Q: How can a binder grip a surface where charged, flexible side chains on a helix lie beside a strand and its greasy residues?

A: It has to replace the water around polar groups with suitable partners while covering exposed carbon. Here that surface belongs to ribosomal RNA large subunit methyltransferase H from a Clostridiales bacterium. All structures and effects on binding are a model's estimates, not measurements.

Q: The target sequence is: MSINIVCVGNLKEKFWKDAINEYSKRISAFAKISIFEVKESIYGMSDQEILKAKKEEALRLEKFKSQFNVALEIKGEEFTSEEFADKINSLMTRGTSSVSFFVGGSFGLDKVFSDSLNLKLSFSNFTFPHQLMRVILIEQIYRAFTIINGKTYHK

The starting nanobody is: EVQLVESGGGLVQPGGSLRLSCAASGFTFGPPVMAWFRQAPGKEREFVAESYSEYLFIYGASVVGRFTMSRDDSKNTVYLQMNSLRAEDTAVYYCAAVPGSSPTNELAYWGQGTLVTVSS

Numbering runs sequentially along each chain, with no antibody scheme. Where does the nanobody sit?

A: Its CDR2 lies across the target's helix around N21 and pairs with the strand at I35 and E37, while CDR3 reaches the target's K14. Substitutions are always in the binder, and the residues they touch are the target's. The starting design is the current lead.

Q: Take Y to I at position 52, S to R at 53 and P to I at 103. Y52 hydrogen-bonds to K14 and D18, S53 to N21, and P103 grazes K14. Gain or loss?

A: A large predicted loss. The model cannot place this mutant reliably. Isoleucine cannot make tyrosine's hydrogen bonds, and arginine brings positive charge toward a lysine-rich helix; either could matter.

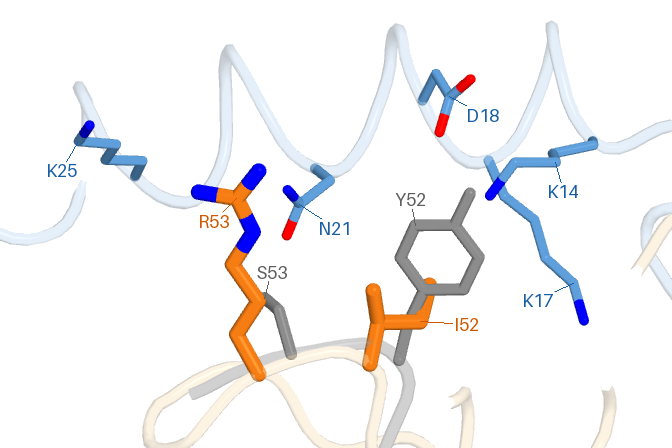
Y to I at 52 and S to R at 53 near K14, D18 and N21, with old side chains gray, new ones orange and target residues blue. Each close-up shows one of several predicted models, with close polar atoms joined by dashes; the text goes by what most predictions agree on, which may be fewer bonds.

Q: Good or bad: Y to L at position 52 alone? The tyrosine also rests against K17, D18 and N21.

A: Very bad, the model predicts, and no dependable pose emerges. Leucine probably lacks the reach and flat face needed along this helix.

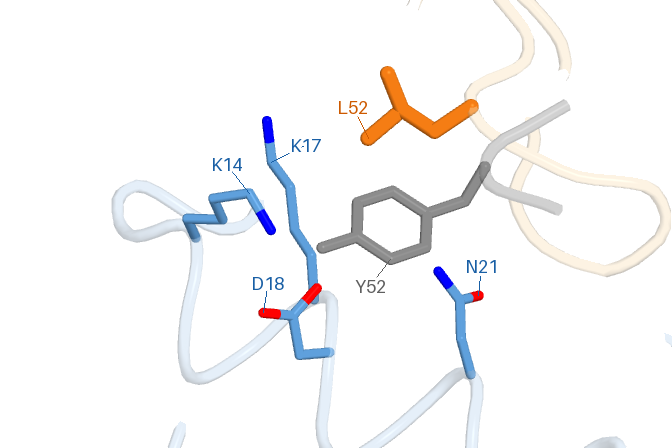
Y to L at 52, beside K14, K17, D18 and N21.

Q: With S to R at position 53 and N to H at 105, is binding tightened or loosened? S53 bonds to N21, and N105 lies against K14 and K17.

A: Greatly loosened, by the look of the prediction. The placement is uncertain. Arginine may crowd serine's spot, but histidine could also be responsible.

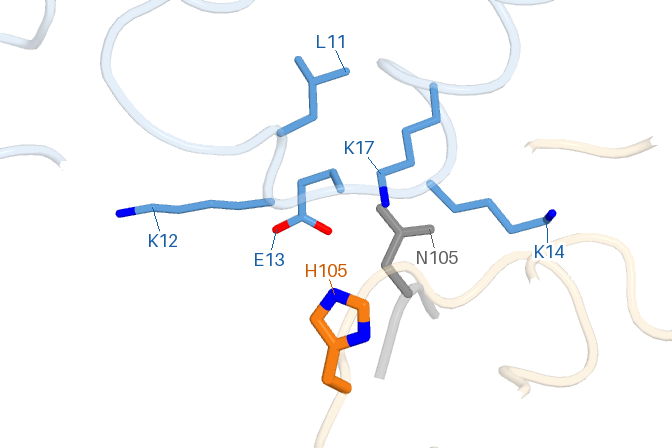
N to H at 105, near K14 and K17.

Q: Consider Y to W at position 52, Y to F at 55, F to Y at 57 and I to S at 58. Y52 holds K14 and D18, Y55 touches K25, F57 brushes I35, and I58 meets I35 and E37. Gain or loss?

A: A predicted gain, and this becomes the current lead. The pose shifts. F55 nestles among S24, K25, S28 and I33 and bonds to I35 backbone to backbone. Y57 pairs with the backbone of I35 and E37 and leans on F36, while S58 hydrogen-bonds to E37. W52 lies on K17 and N21 without tyrosine's hydrogen bonds, and the binder's E50 loses its salt bridge to K17. Longer strand pairing plausibly outweighs those losses, though no substitution can be credited alone.

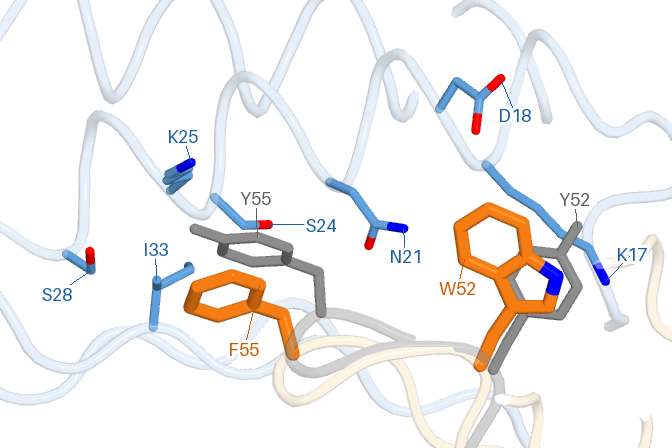
Y to F at 55 and Y to W at 52, with K17, N21, S24, K25, S28 and I33.

Q: Good or bad: W to L at position 52, S to Q at 53, F to L at 55 and P to L at 103? The first three contact the helix; P103 has no stable partner.

A: Very bad in the prediction, with no trustworthy pose. Removing both aromatic rings probably leaves too little covering the helix.

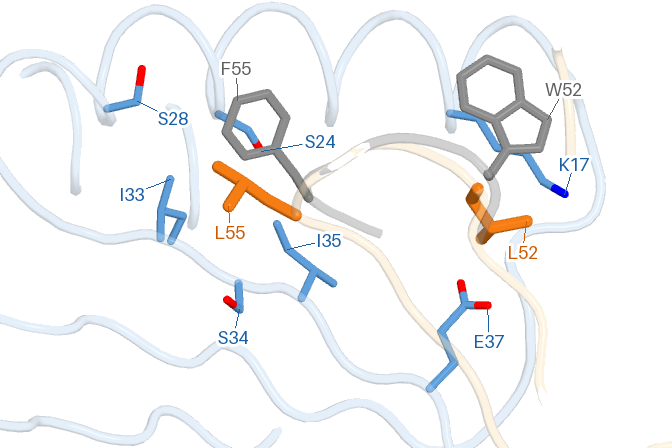
F to L at 55 and W to L at 52, near K17, S24, S28 and I33.

Q: Do L to M at position 56 and S to N at 58 tighten or loosen binding? L56 touches K17, I35 and E37; S58 bonds to E37.

A: Predicted binding loosens sharply, and the pose is unresolved. Asparagine may be too long to reproduce serine's bond, but the substitutions are not separated here.

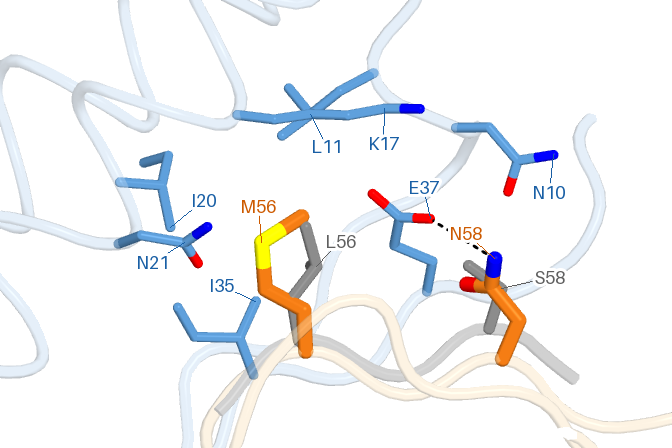
L to M at 56 and S to N at 58, near K17, I35 and E37.

Q: Is L to F at position 107, a CDR3 residue with no lasting target contact, a gain or a loss?

A: A computed gain, so F107 joins the current lead. It too stays off the target, although the binder's V64 now touches V38. The contacts do not really explain the improvement.

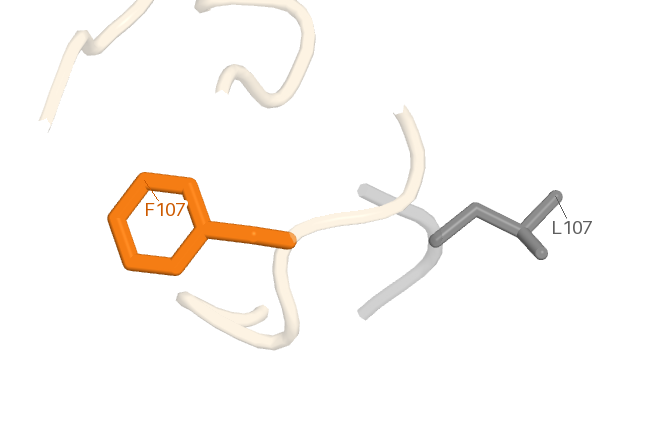
L to F at 107, with no target residue close enough to draw.

Q: Good or bad: F to H at position 55, the ring among S24, K25, S28 and I33?

A: Predicted to be very bad, without a settled pose. That patch presumably prefers a nonpolar ring to a smaller, polar one.

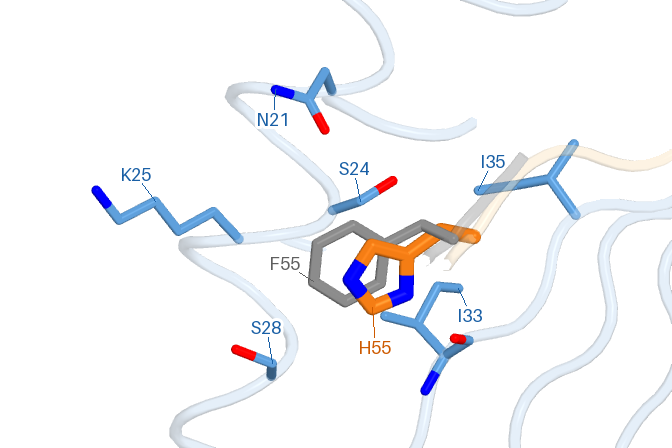
F to H at 55, beside S24, K25, S28 and I33.

Q: Tightened or loosened by F to Q at position 55, S to D at 58 and G to F at 100? F55 fills that patch, S58 bonds to E37, and G100 skims K14.

A: Much loosened, the model suggests, and it finds no convincing placement. Glutamine gives up the ring, and aspartate may repel E37.

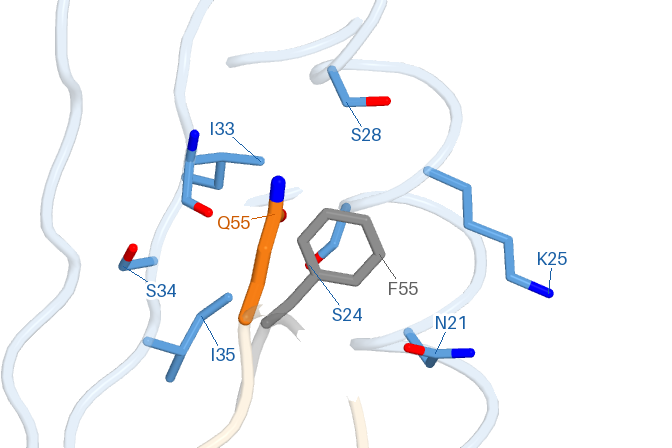
F to Q at 55, near S24, K25, S28 and I33.

Q: Gain or loss from S to I at position 58 alone, at the hydrogen bond to E37?

A: A large predicted loss, with the pose in doubt. Isoleucine served in the starting arrangement, but the shifted one seems to need a small hydroxyl beside E37.

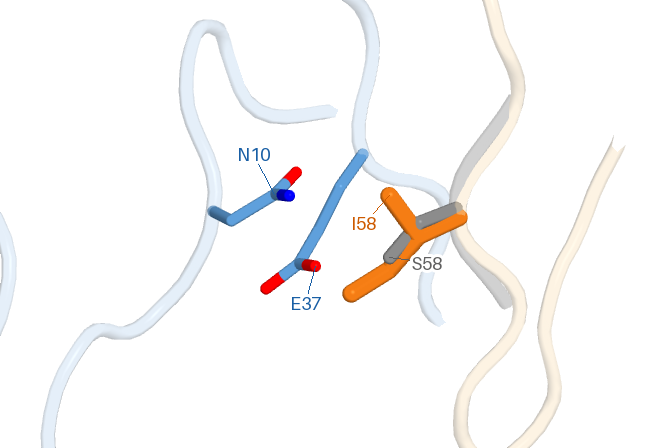
S to I at 58, with N10 and E37.

Q: Good or bad: L to V at position 56, Y to D at 59, G to N at 100 and N to R at 105? L56 touches K17, I35 and E37, Y59 covers F36 and F64, and the others graze K14 and K17 respectively.

A: Very bad, as modelled, and no clear complex forms. Putting a charge against phenylalanines is one plausible cause among several.

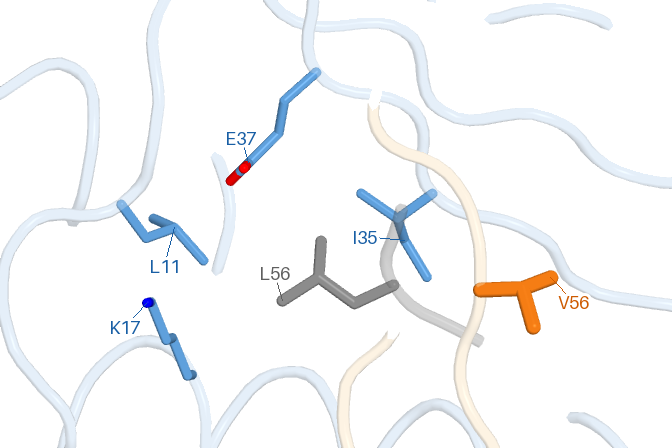
L to V at 56, near K17, I35 and E37.

Q: What about W to L at position 52, which rests on K17, with F to Y at 55, in the patch by I33? Tighter or looser?

A: Far looser in the prediction, with no reliable pose. Leucine at 52 has already cost heavily alone, so this says little about tyrosine.

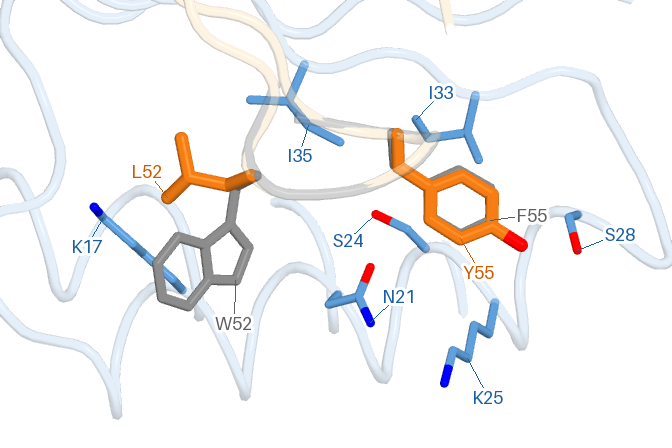
F to Y at 55 and W to L at 52, with K17, S24, K25 and I33.

Q: Take L to M at position 56, G to S at 100 and A to D at 108. L56 meets K17, I35 and E37, G100 brushes K14, and A108 has no regular contact. Gain or loss?

A: A predicted gain, and all three enter the current lead. M56 keeps K17 and I35 and trades E37 for I20 and N21. S100 still only brushes K14, D108 stays clear, and the binder's V64 leaves V38. Flexible methionine may fit better between helix and strand, though its share is unknown. This casts suspicion on asparagine at 58 in the earlier methionine mutant.

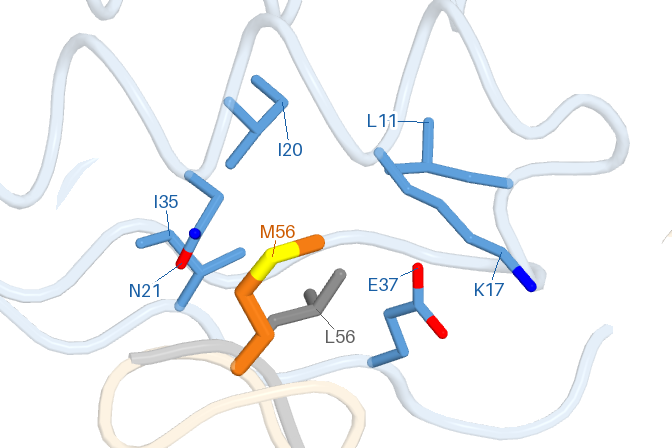
L to M at 56, among K17, I20, N21 and I35.

Q: Good or bad: F to Y at position 55, Y to F at 57 and S to A at 100? These touch the I33 patch, the strand around F36 and, faintly, K14.

A: Very bad, according to the model. Yet both rings keep their contacts, and only the faint touch on K14 goes. Burying a hydroxyl at 55 might be costly, but the contacts leave the drop unexplained.

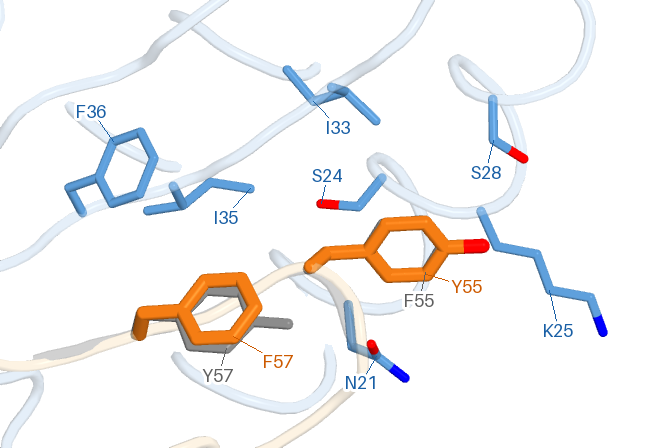
F to Y at 55 and Y to F at 57, with S24, K25, I33, I35 and F36.

Q: Tightened or loosened by W to L at position 52, F to Y at 55 and M to L at 56? W52 lies on K14 and K17, F55 by I33, and M56 between helix and strand.

A: Strongly loosened, the prediction says, leaving the placement unclear. Losing the ring at 52 is again a likely contributor.

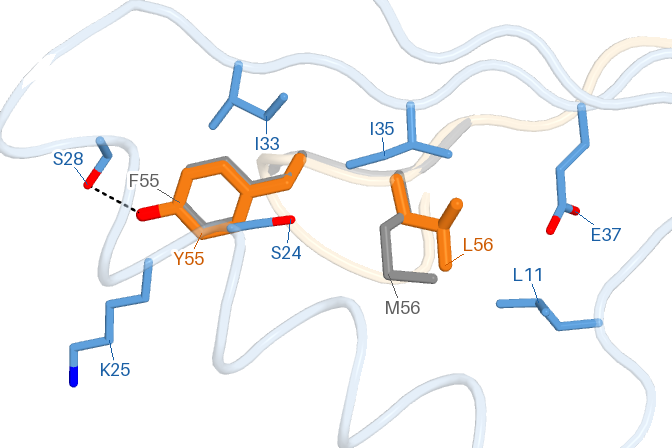
F to Y at 55 and M to L at 56, near S24, K25, I33 and I35.

Q: Gain or loss from F to S at position 55 and Y to W at 57, the rings against I33 and F36 respectively?

A: A large computed loss, with no credible pose. Serine would probably leave phenylalanine's patch uncovered.

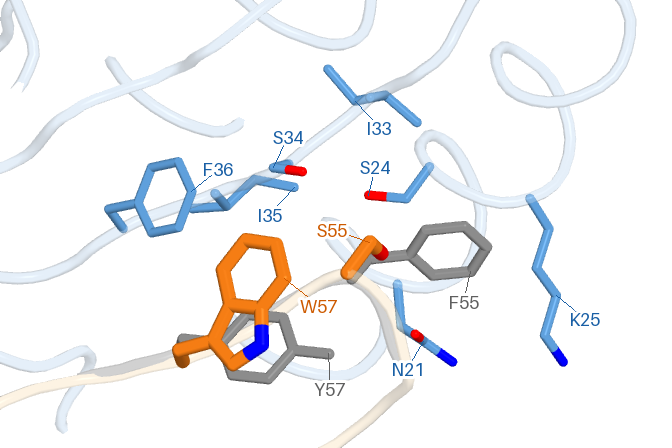
F to S at 55 and Y to W at 57, near S24, K25, I33 and F36.

Q: Good or bad: F to D at position 29 and W to Y at 52? F29, in CDR1, makes no persistent contact; W52 rests on K14 and K17.

A: Good, as predicted, and both pass into the current lead. Y52 hydrogen-bonds to K14 and D18 while lying on K17, and the backbone of S100 now bonds to K14. D29 stays off the target. The restored hydroxyl is the likelier reason, but it is not isolated.

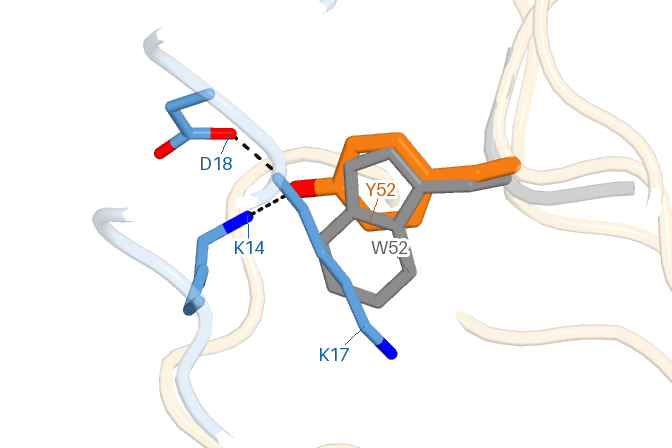
W to Y at 52, with K14, K17 and D18.

Q: Does Y to W at position 57 alone tighten or loosen binding? Y57 pairs with I35 and E37 and leans on F36.

A: Seemingly neither; the prediction is about level, so the current lead stands. W57 keeps those contacts, though the binder's Y59 loses F64. Backbone pairing probably tolerates either ring, which points to serine at 55 in the earlier tryptophan mutant.

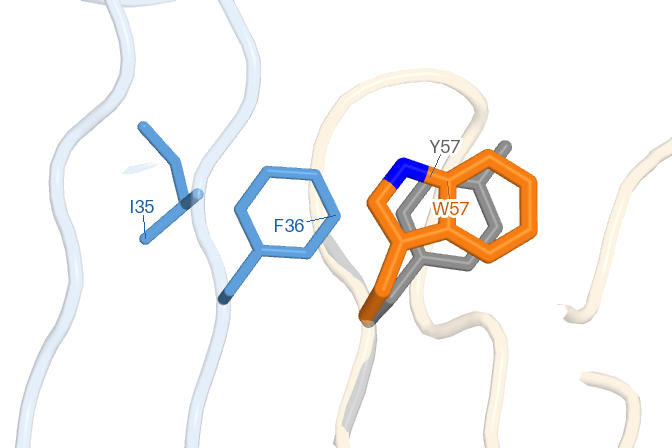
Y to W at 57, beside I35 and F36.

Q: Which design is best overall?

A: The one that adds D29 and Y52, with a confident modelled interface and predicted binding far better than at the start.

Its sequence is: EVQLVESGGGLVQPGGSLRLSCAASGFTDGPPVMAWFRQAPGKEREFVAESYSEFMYSYGASVVGRFTMSRDDSKNTVYLQMNSLRAEDTAVYYCAAVPSSSPTNEFDYWGQGTLVTVSS

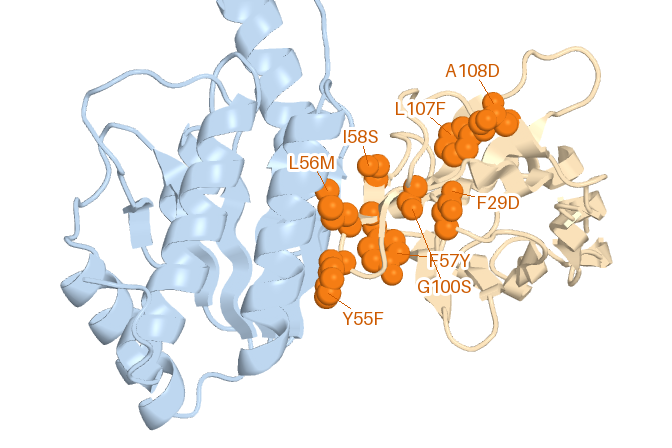
The final complex, with the target pale blue, the binder pale orange and side chains that differ from the start as orange spheres.

Q: What does this target want from a binder?

A: The predictions favor a CDR2 that pairs its backbone with the target's I35 and E37 through positions 55, 57 and 59, while its side chains cover the neighboring helix. They favor an aromatic at 52, with tyrosine able to bond to K14 and D18, phenylalanine at 55 against I33, and methionine or leucine at 56. Serines at 53 and 58 supply hydrogen bonds to N21 and E37, tyrosine or tryptophan at 57 covers F36, and Y59 reaches F36 and F64. F107 helps for unclear reasons.

They disfavor leucine at 52, histidine at 55 and, in this pose, isoleucine at 58. Every other replacement of F55, S53 or S58 also fares poorly, though only in combinations, so those warnings are less certain.